# Minibinder design against an Algoriphagus DUF5675 protein

The target is a DUF5675 domain-containing protein from Algoriphagus.

Target sequence: MRLVLHRKYRATLTLGRLLLGQKQLCFTQEPPKACFGKDIACLDEGVYELVAIHSEERGWEIGIGDGGKISTYVGDEKLESNSIYPVTSYRADGTPLFTKLAFFKLMERLEREWERGEIVELQIVSERVPYLLESCLEQSYC

Starting binder sequence: QSIREIIMDPNTQDASDFKELFLQNAGKIGGLSADEVRALSNKELREEYPDEGVAALERMFAQ

Co-folded model of the target and the binder:
Amino acid sequence: MRLVLHRKYRATLTLGRLLLGQKQLCFTQEPPKACFGKDIACLDEGVYELVAIHSEERGWEIGIGDGGKISTYVGDEKLESNSIYPVTSYRADGTPLFTKLAFFKLMERLEREWERGEIVELQIVSERVPYLLESCLEQSYC
Amino acid sequence: QSIREIIMDPNTQDASDFKELFLQNAGKIGGLSADEVRALSNKELREEYPDEGVAALERMFAQ
Repeated sequence: MRLVLHRKYRATLTLGRLLLGQKQLCFTQEPPKACFGKDIACLDEGVYELVAIHSEERGWEIGIGDGGKISTYVGDEKLESNSIYPVTSYRADGTPLFTKLAFFKLMERLEREWERGEIVELQIVSERVPYLLESCLEQSYC
Repeated sequence: QSIREIIMDPNTQDASDFKELFLQNAGKIGGLSADEVRALSNKELREEYPDEGVAALERMFAQ
């Protein structure tokens, strides 16, 4: 199974849509792209394998390649590097809604595939325009 | 774990989002108008209209 994450880069936040074929499973939030010079950054674009990971503090999460994860917000909605945060919907002011539910529904879907012995991949891409106009090139003049 | 279990746990952020679901779907959930939803607390909506809220979320994921 292959999921596709379509991103839009912003200065303080990366927004996305997670797709399976033609179906949008959820929205996503991630840290900004590294070229924006913040202390945290999103994963590089590419193809990654998704695996279940577990910790005492966070319980079950979804591991992405080496060091990335799909997870839920912690405390003050602080984002972590290389982390993707599922979102069900947005309030009119842009506040993410039902984020634990979005993660739970995604995990439930992946668990069914893993139980069948299937490999789950995540392809991370930007929208056609954003990487042609990539903020990194623009920010390198700032 | 189920949609209901997540949404009805008052310690989750998601439980605090319940009222916004009704506001965004005024007139479509439980027959409540926008004014009727505004007059109820998030807790009251979870207590009085739990099944209606869960069904609305299930429809969102079924799309």

Every structure and every effect on binding described here is a computational prediction, not a measurement.

## Binder helices 2 and 4

With Asp14Asn, the first candidate likely ranks far below the reference, the best design so far and at this point the starting binder. Asp14, in binder helix 2, lies against target Phe98 and Lys100 and hydrogen-bonds to the backbone of Thr99, Lys100 and Leu101. With asparagine, no reliable complex is predicted. These target residues begin a helix, whose exposed NH groups probably suit a charged carboxylate better than a neutral amide.

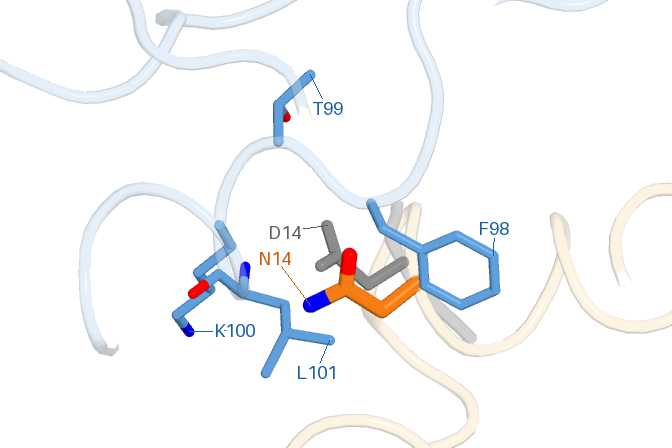
Asp14Asn, with the old side chain in gray, the new one in orange, and target Phe98, Thr99, Lys100 and Leu101 in blue. The close-ups each come from a single predicted structure, whose polar contacts are dashed; the description keeps to bonds found in a majority of the models.

The Met60His candidate is predicted to bind more tightly than the reference, and replaces it. In helix 4, methionine only grazes target Thr88 and Ser89, whereas histidine rests against the strand residue Thr88. A compact ring may settle on this surface more readily than a flexible chain.

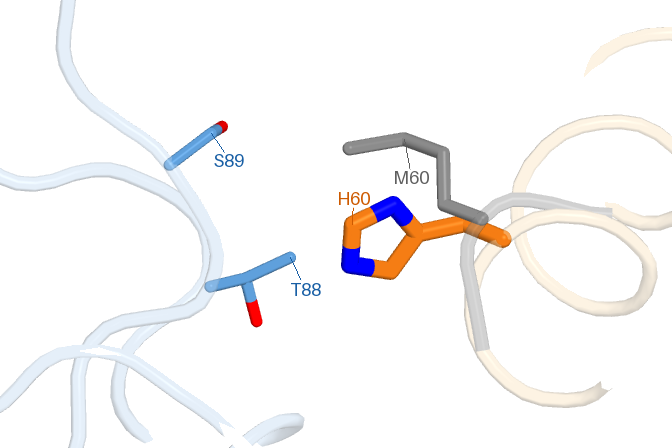
Met60His beside target Thr88 and Ser89.

Following Leu21Asp, the modelled complex is far less stable. Leu21, in helix 2, sits against the ring of target Phe98, a loop residue, and the mutant cannot be placed with confidence. Putting a charge against this nonpolar surface is the likely cost.

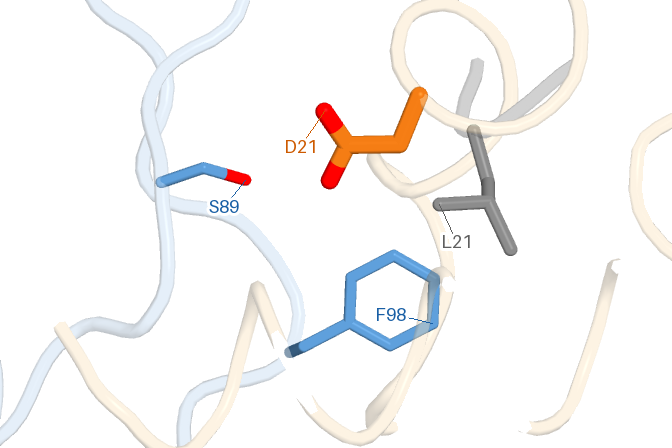
Leu21Asp, overlaid on the reference pose, with target Ser89 and Phe98.

## The binder's N-terminal region and helical faces

The combination of Ser2Phe, Asp14Tyr, Asp17Leu and Phe61Tyr is predicted to be strongly affinity-reducing. In the reference, binder Ser2 skims target Phe104, and binder Phe61 meets target Thr88, Leu101 and Lys105. Asp17, in helix 2, lies along target Leu97 and Phe98 and hydrogen-bonds to the Phe98 backbone. The candidate has no dependable placement. Losing both backbone-binding aspartates is a plausible cause, though no mutation is isolated.

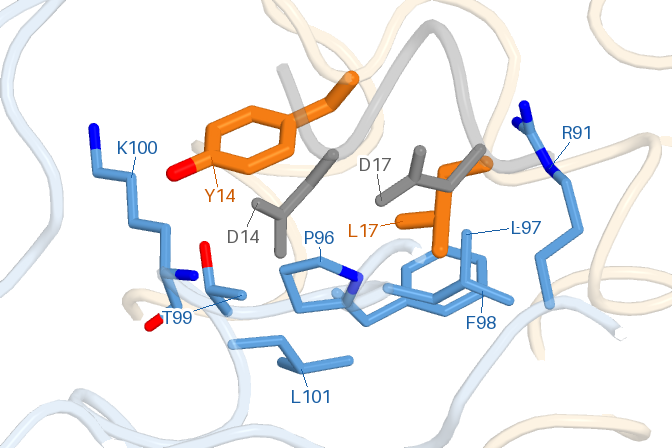
Asp14Tyr and Asp17Leu, overlaid on the reference pose, with target Arg91 and Pro96 through Leu101.

The binder is altered by Ile6Val, Ile7Thr, Asp14Asn and Asp17Thr. Its predicted grip is thereby greatly loosened, and no clear binding geometry emerges. In helix 1 of the reference, Ile6 contacts target Lys100, Leu101 and Phe104, while Ile7 touches target Phe98. Shrinking these side chains may contribute, but Asp14Asn alone already produces a large loss.

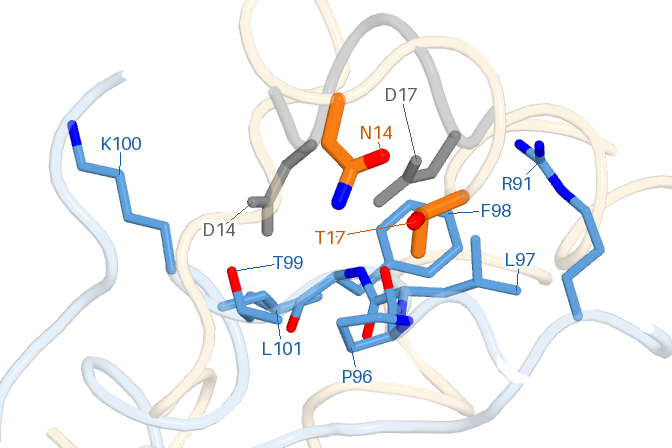
Asp14Asn and Asp17Thr, overlaid on the reference pose, with target Arg91 and Pro96 through Leu101.

With Gln1Met, Lys19Arg, Phe22Met and His60Leu, the binder likely ranks far below the reference, and its position on the target becomes uncertain. In the reference, binder Gln1 leans on target Phe104 and binder His60 on target Thr88, while Lys19 and Phe22 in helix 2 make no lasting target contact. Removing the histidine may matter, as may a disturbance of the binder's own fold, but the effects cannot be separated.

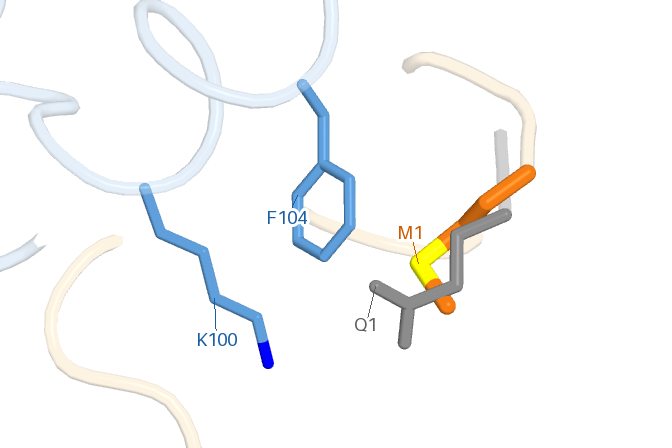
Gln1Met near target Lys100 and Phe104.

The candidate carrying Ser2Thr, Ser16Ala, Glu48Lys and Phe61Tyr is predicted to bind more tightly, and all four mutations pass into the reference. Tyr61, in helix 4, keeps the ring's contacts with target Thr88, Leu101 and Lys105 and adds a hydrogen bond to Thr88. Binder Thr2, Ala16 and Lys48 have no persistent contact with the target. The new bond is the most visible change, but that does not establish it as the cause of the gain.

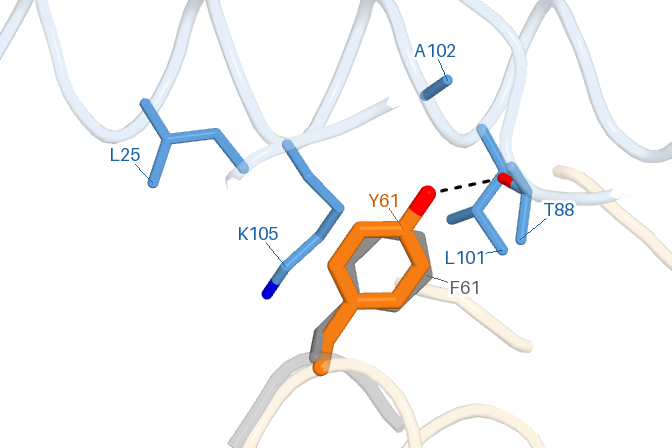
Phe61Tyr among target Leu25, Thr88, Leu101, Ala102 and Lys105.

## The target helix and nearby strands

Following Asp14Leu, the complex is computed to be far less stable, with no trustworthy bound arrangement. A leucine side chain cannot accept the hydrogen bonds that aspartate takes from the backbone of target Thr99, Lys100 and Leu101. Nonpolar bulk near target Phe98 appears to be no substitute.

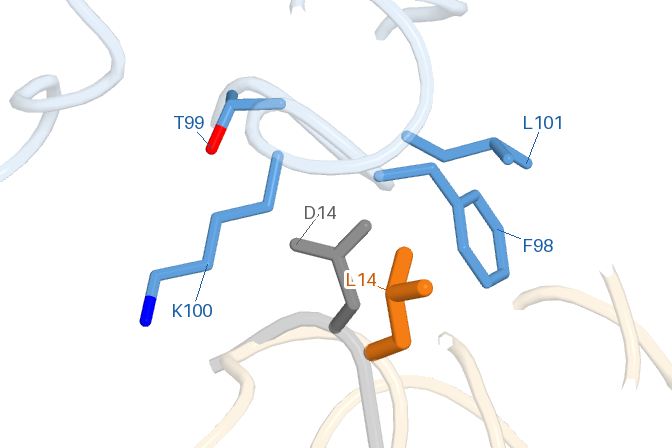
Asp14Leu with target Phe98, Thr99, Lys100 and Leu101.

Together, Gln1Met, His60Met, Tyr61Phe and Ala62Ser are classed as sharply reducing predicted affinity. Binder Met1 still reaches target Phe104, and binder Ser62 brushes target Lys23. Phe61 gives up the hydrogen bond to target Thr88 while gaining contact with target Ala102, and binder Met60 hardly reaches Thr88. Since Met60His helps on its own, reversing it probably explains part of the loss.

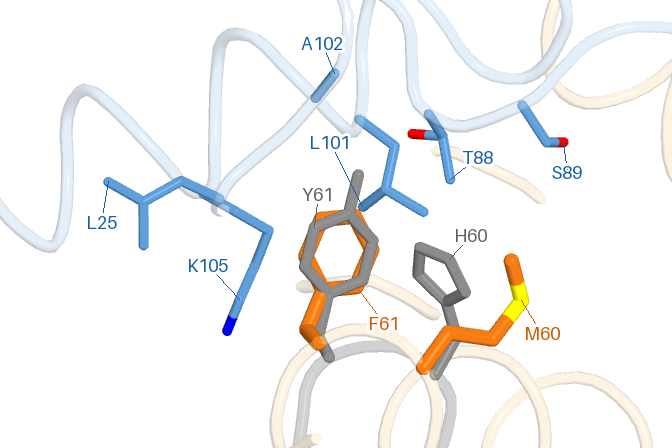
Tyr61Phe and His60Met with target Thr88, Ser89, Leu101, Ala102 and Lys105.

The binder is altered by Ile3Met, Asp17Glu, Glu20Gln and Tyr61Phe. Its modelled grip is thereby much loosened. Met3, in helix 1, keeps target Leu101 and adds Lys105, and binder Glu17 preserves the aspartate's contacts. Gln20, in helix 2, stays against target Arg91 and Leu97 but loses the salt bridge to Arg91. The hydrogen bonds from binder position 61 to target Thr88 and from binder Asp14 to target Thr99 also disappear. The missing charge pair is a reasonable suspect, although it is not tested alone.

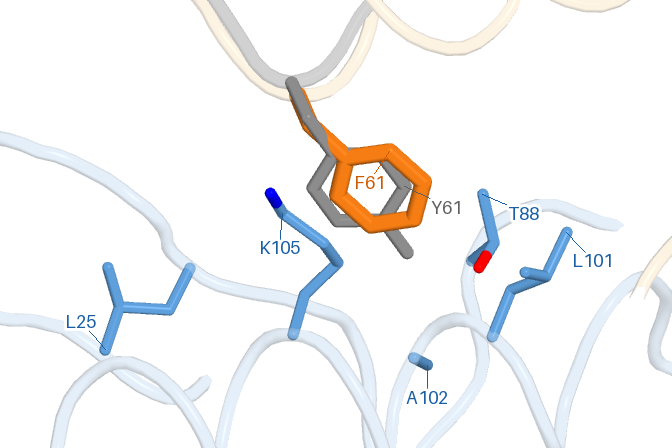
Tyr61Phe with target Leu25, Thr88, Leu101, Ala102 and Lys105.

With Tyr61Thr, the binder likely ranks far below the reference. Threonine retains only target Lys105, leaving Thr88 and Leu101. Binder His60 also loses its contact with target Thr88, and binder Gln63 its backbone hydrogen bond to target Lys23. A large ring seems necessary to span the target's strand and helix and to seat this end of the binder.

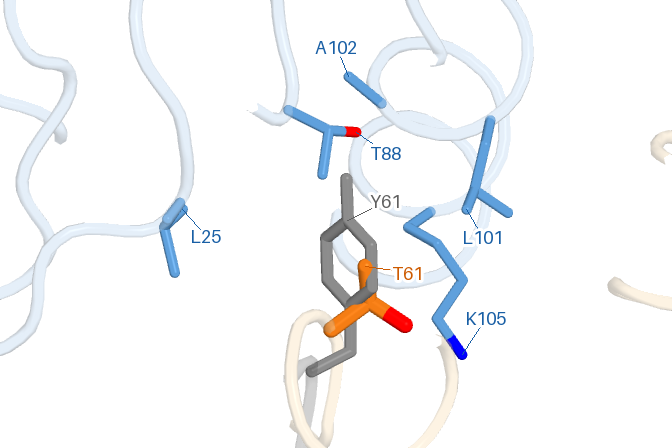
Tyr61Thr with target Leu25, Thr88, Leu101, Ala102 and Lys105.

## Binder helix 4 and the surface around target Phe98

The Pro50Val candidate is expected to bind more tightly and becomes the reference. Neither residue makes steady contact with the target, so the contacts do not explain the gain. Position 50 lies in helix 4, and replacing proline, which lacks a backbone NH, may steady that helix.

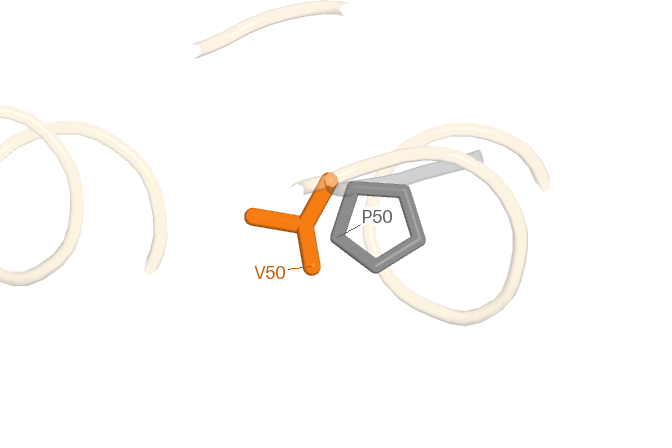
Pro50Val, with no target residue close enough to be drawn.

Following Asp14Trp, the predicted complex is far less stable. Tryptophan makes only glancing contact with target Phe98, and the hydrogen bonds to the backbone of target Thr99, Lys100 and Leu101 are gone. Like the other replacements here, it suggests that the site needs a small, negatively charged side chain.

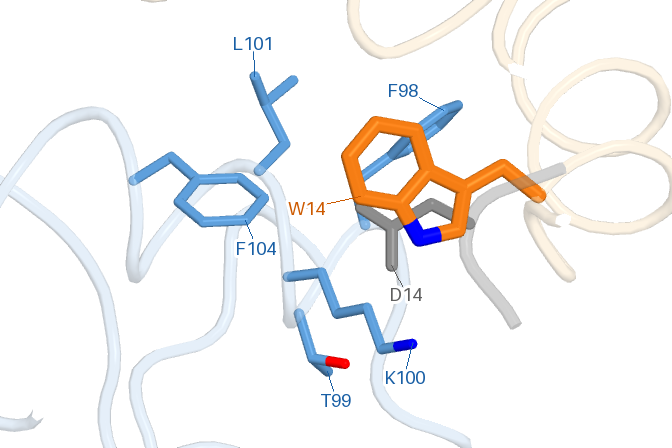
Asp14Trp with target Phe98, Thr99, Lys100, Leu101 and Phe104.

Leu57Val is predicted to be strongly affinity-reducing. Leu57, in helix 4, touches both Phe98 and Leu101 of the target, but the shorter valine reaches only Leu101. A gap beside Phe98 is the likely penalty, perhaps compounded by valine's weaker preference for helices.

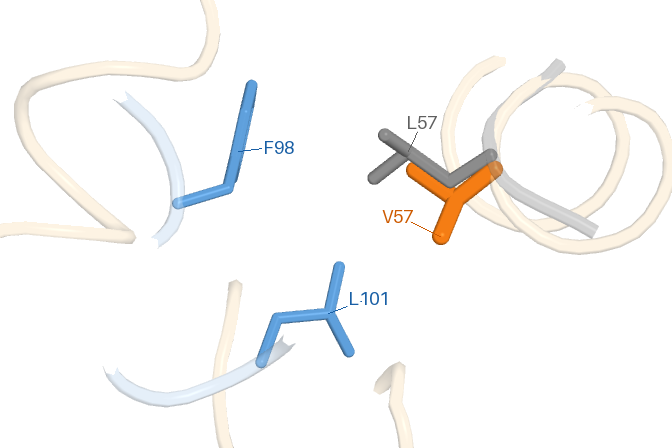
Leu57Val beside target Phe98 and Leu101.

The binder is altered by Asp9Ala, Leu57Gln, Tyr61Asn and Gln63Met. Its computed grip is thereby greatly loosened, leaving no convincing bound structure. In the reference, the binder loop residues Asp9 and Gln63 only skim target Lys100 and Lys23, respectively. The polar amides at 57 and 61 are likelier causes, since both replace side chains that cover target Leu101, and both positions are sensitive to single mutations.

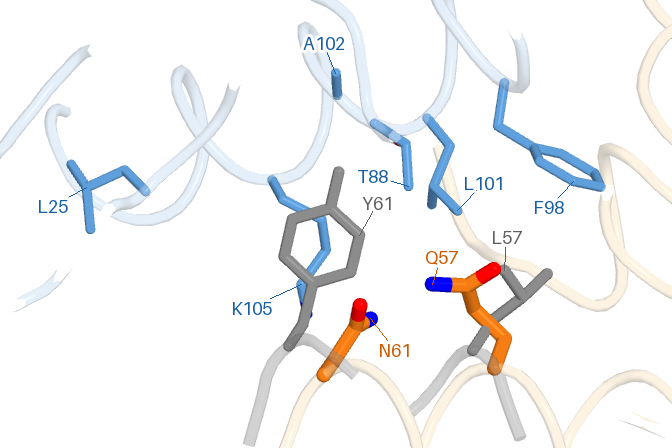
Tyr61Asn and Leu57Gln, overlaid on the reference pose, with target Thr88, Phe98, Leu101 and Lys105.

With Tyr61Phe alone, the binder likely ranks alongside the reference, which keeps its tyrosine. Phenylalanine holds target Thr88, Leu101 and Lys105 and adds Ala102. The hydrogen bond to Thr88 is lost, as is the one from binder Asp14 to target Thr99. The ring therefore seems to matter more than the hydroxyl, and the earlier losses in candidates containing Tyr61Phe probably depend on their other mutations.

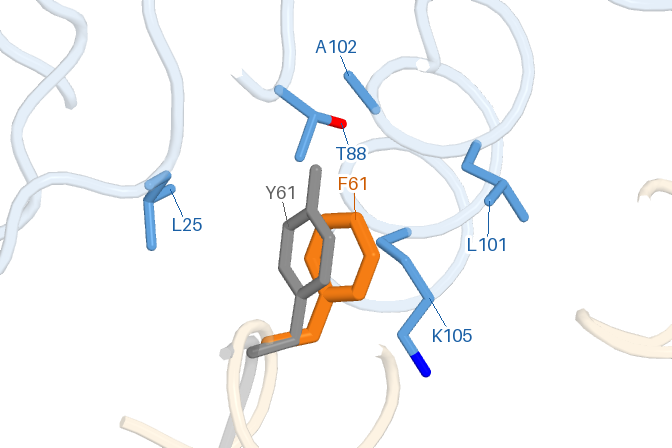
Tyr61Phe among target Leu25, Thr88, Leu101, Ala102 and Lys105.

The Ile7Met candidate is predicted to bind less tightly than the reference. Methionine still meets target Phe98 from helix 1, and binder Ile3 gains contact with target Lys105, so the contacts do not account for the decline. The stiffer, branched isoleucine may simply fit better.

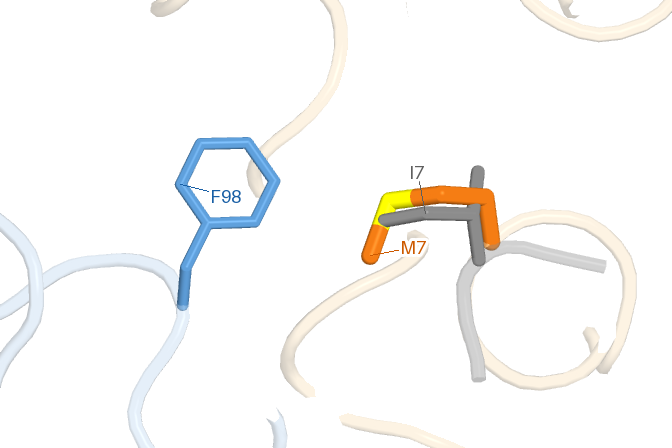
Ile7Met beside target Phe98.

## The whole interface

The best design is the Pro50Val candidate, which is predicted to bind far better than the starting binder. It carries Ser2Thr, Ser16Ala, Glu48Lys, Pro50Val, Met60His and Phe61Tyr, and its interface is modelled with confidence.

Final binder sequence: QTIREIIMDPNTQDAADFKELFLQNAGKIGGLSADEVRALSNKELREKYVDEGVAALERHYAQ

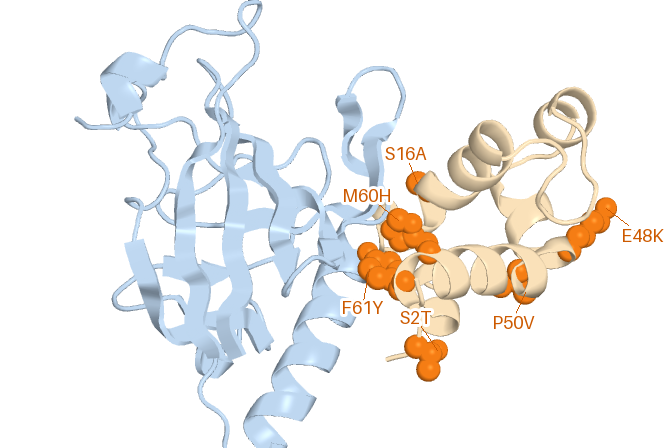
The final complex, with the target in pale blue, the binder in pale orange, and side chains that differ from the start as orange spheres.

The predictions favor an aspartate at binder position 14, capping the target helix at Thr99 to Leu101. Around it they favor nonpolar side chains that cover target Phe98 and Leu101, notably binder Ile7, Leu21 and Leu57. Near target Thr88, they favor histidine at binder position 60 and an aromatic ring at 61, either tyrosine or phenylalanine. Away from the interface, valine is preferred to proline at 50.

Binder Asp17, bonded to the target Phe98 backbone, and binder Glu20, paired with target Arg91, also look worth keeping, though both are changed only alongside other mutations. The changes to avoid, on these predictions, are neutral or bulky residues at 14, a negative charge at 21, methionine at 7, and shorter side chains at 57 or 61.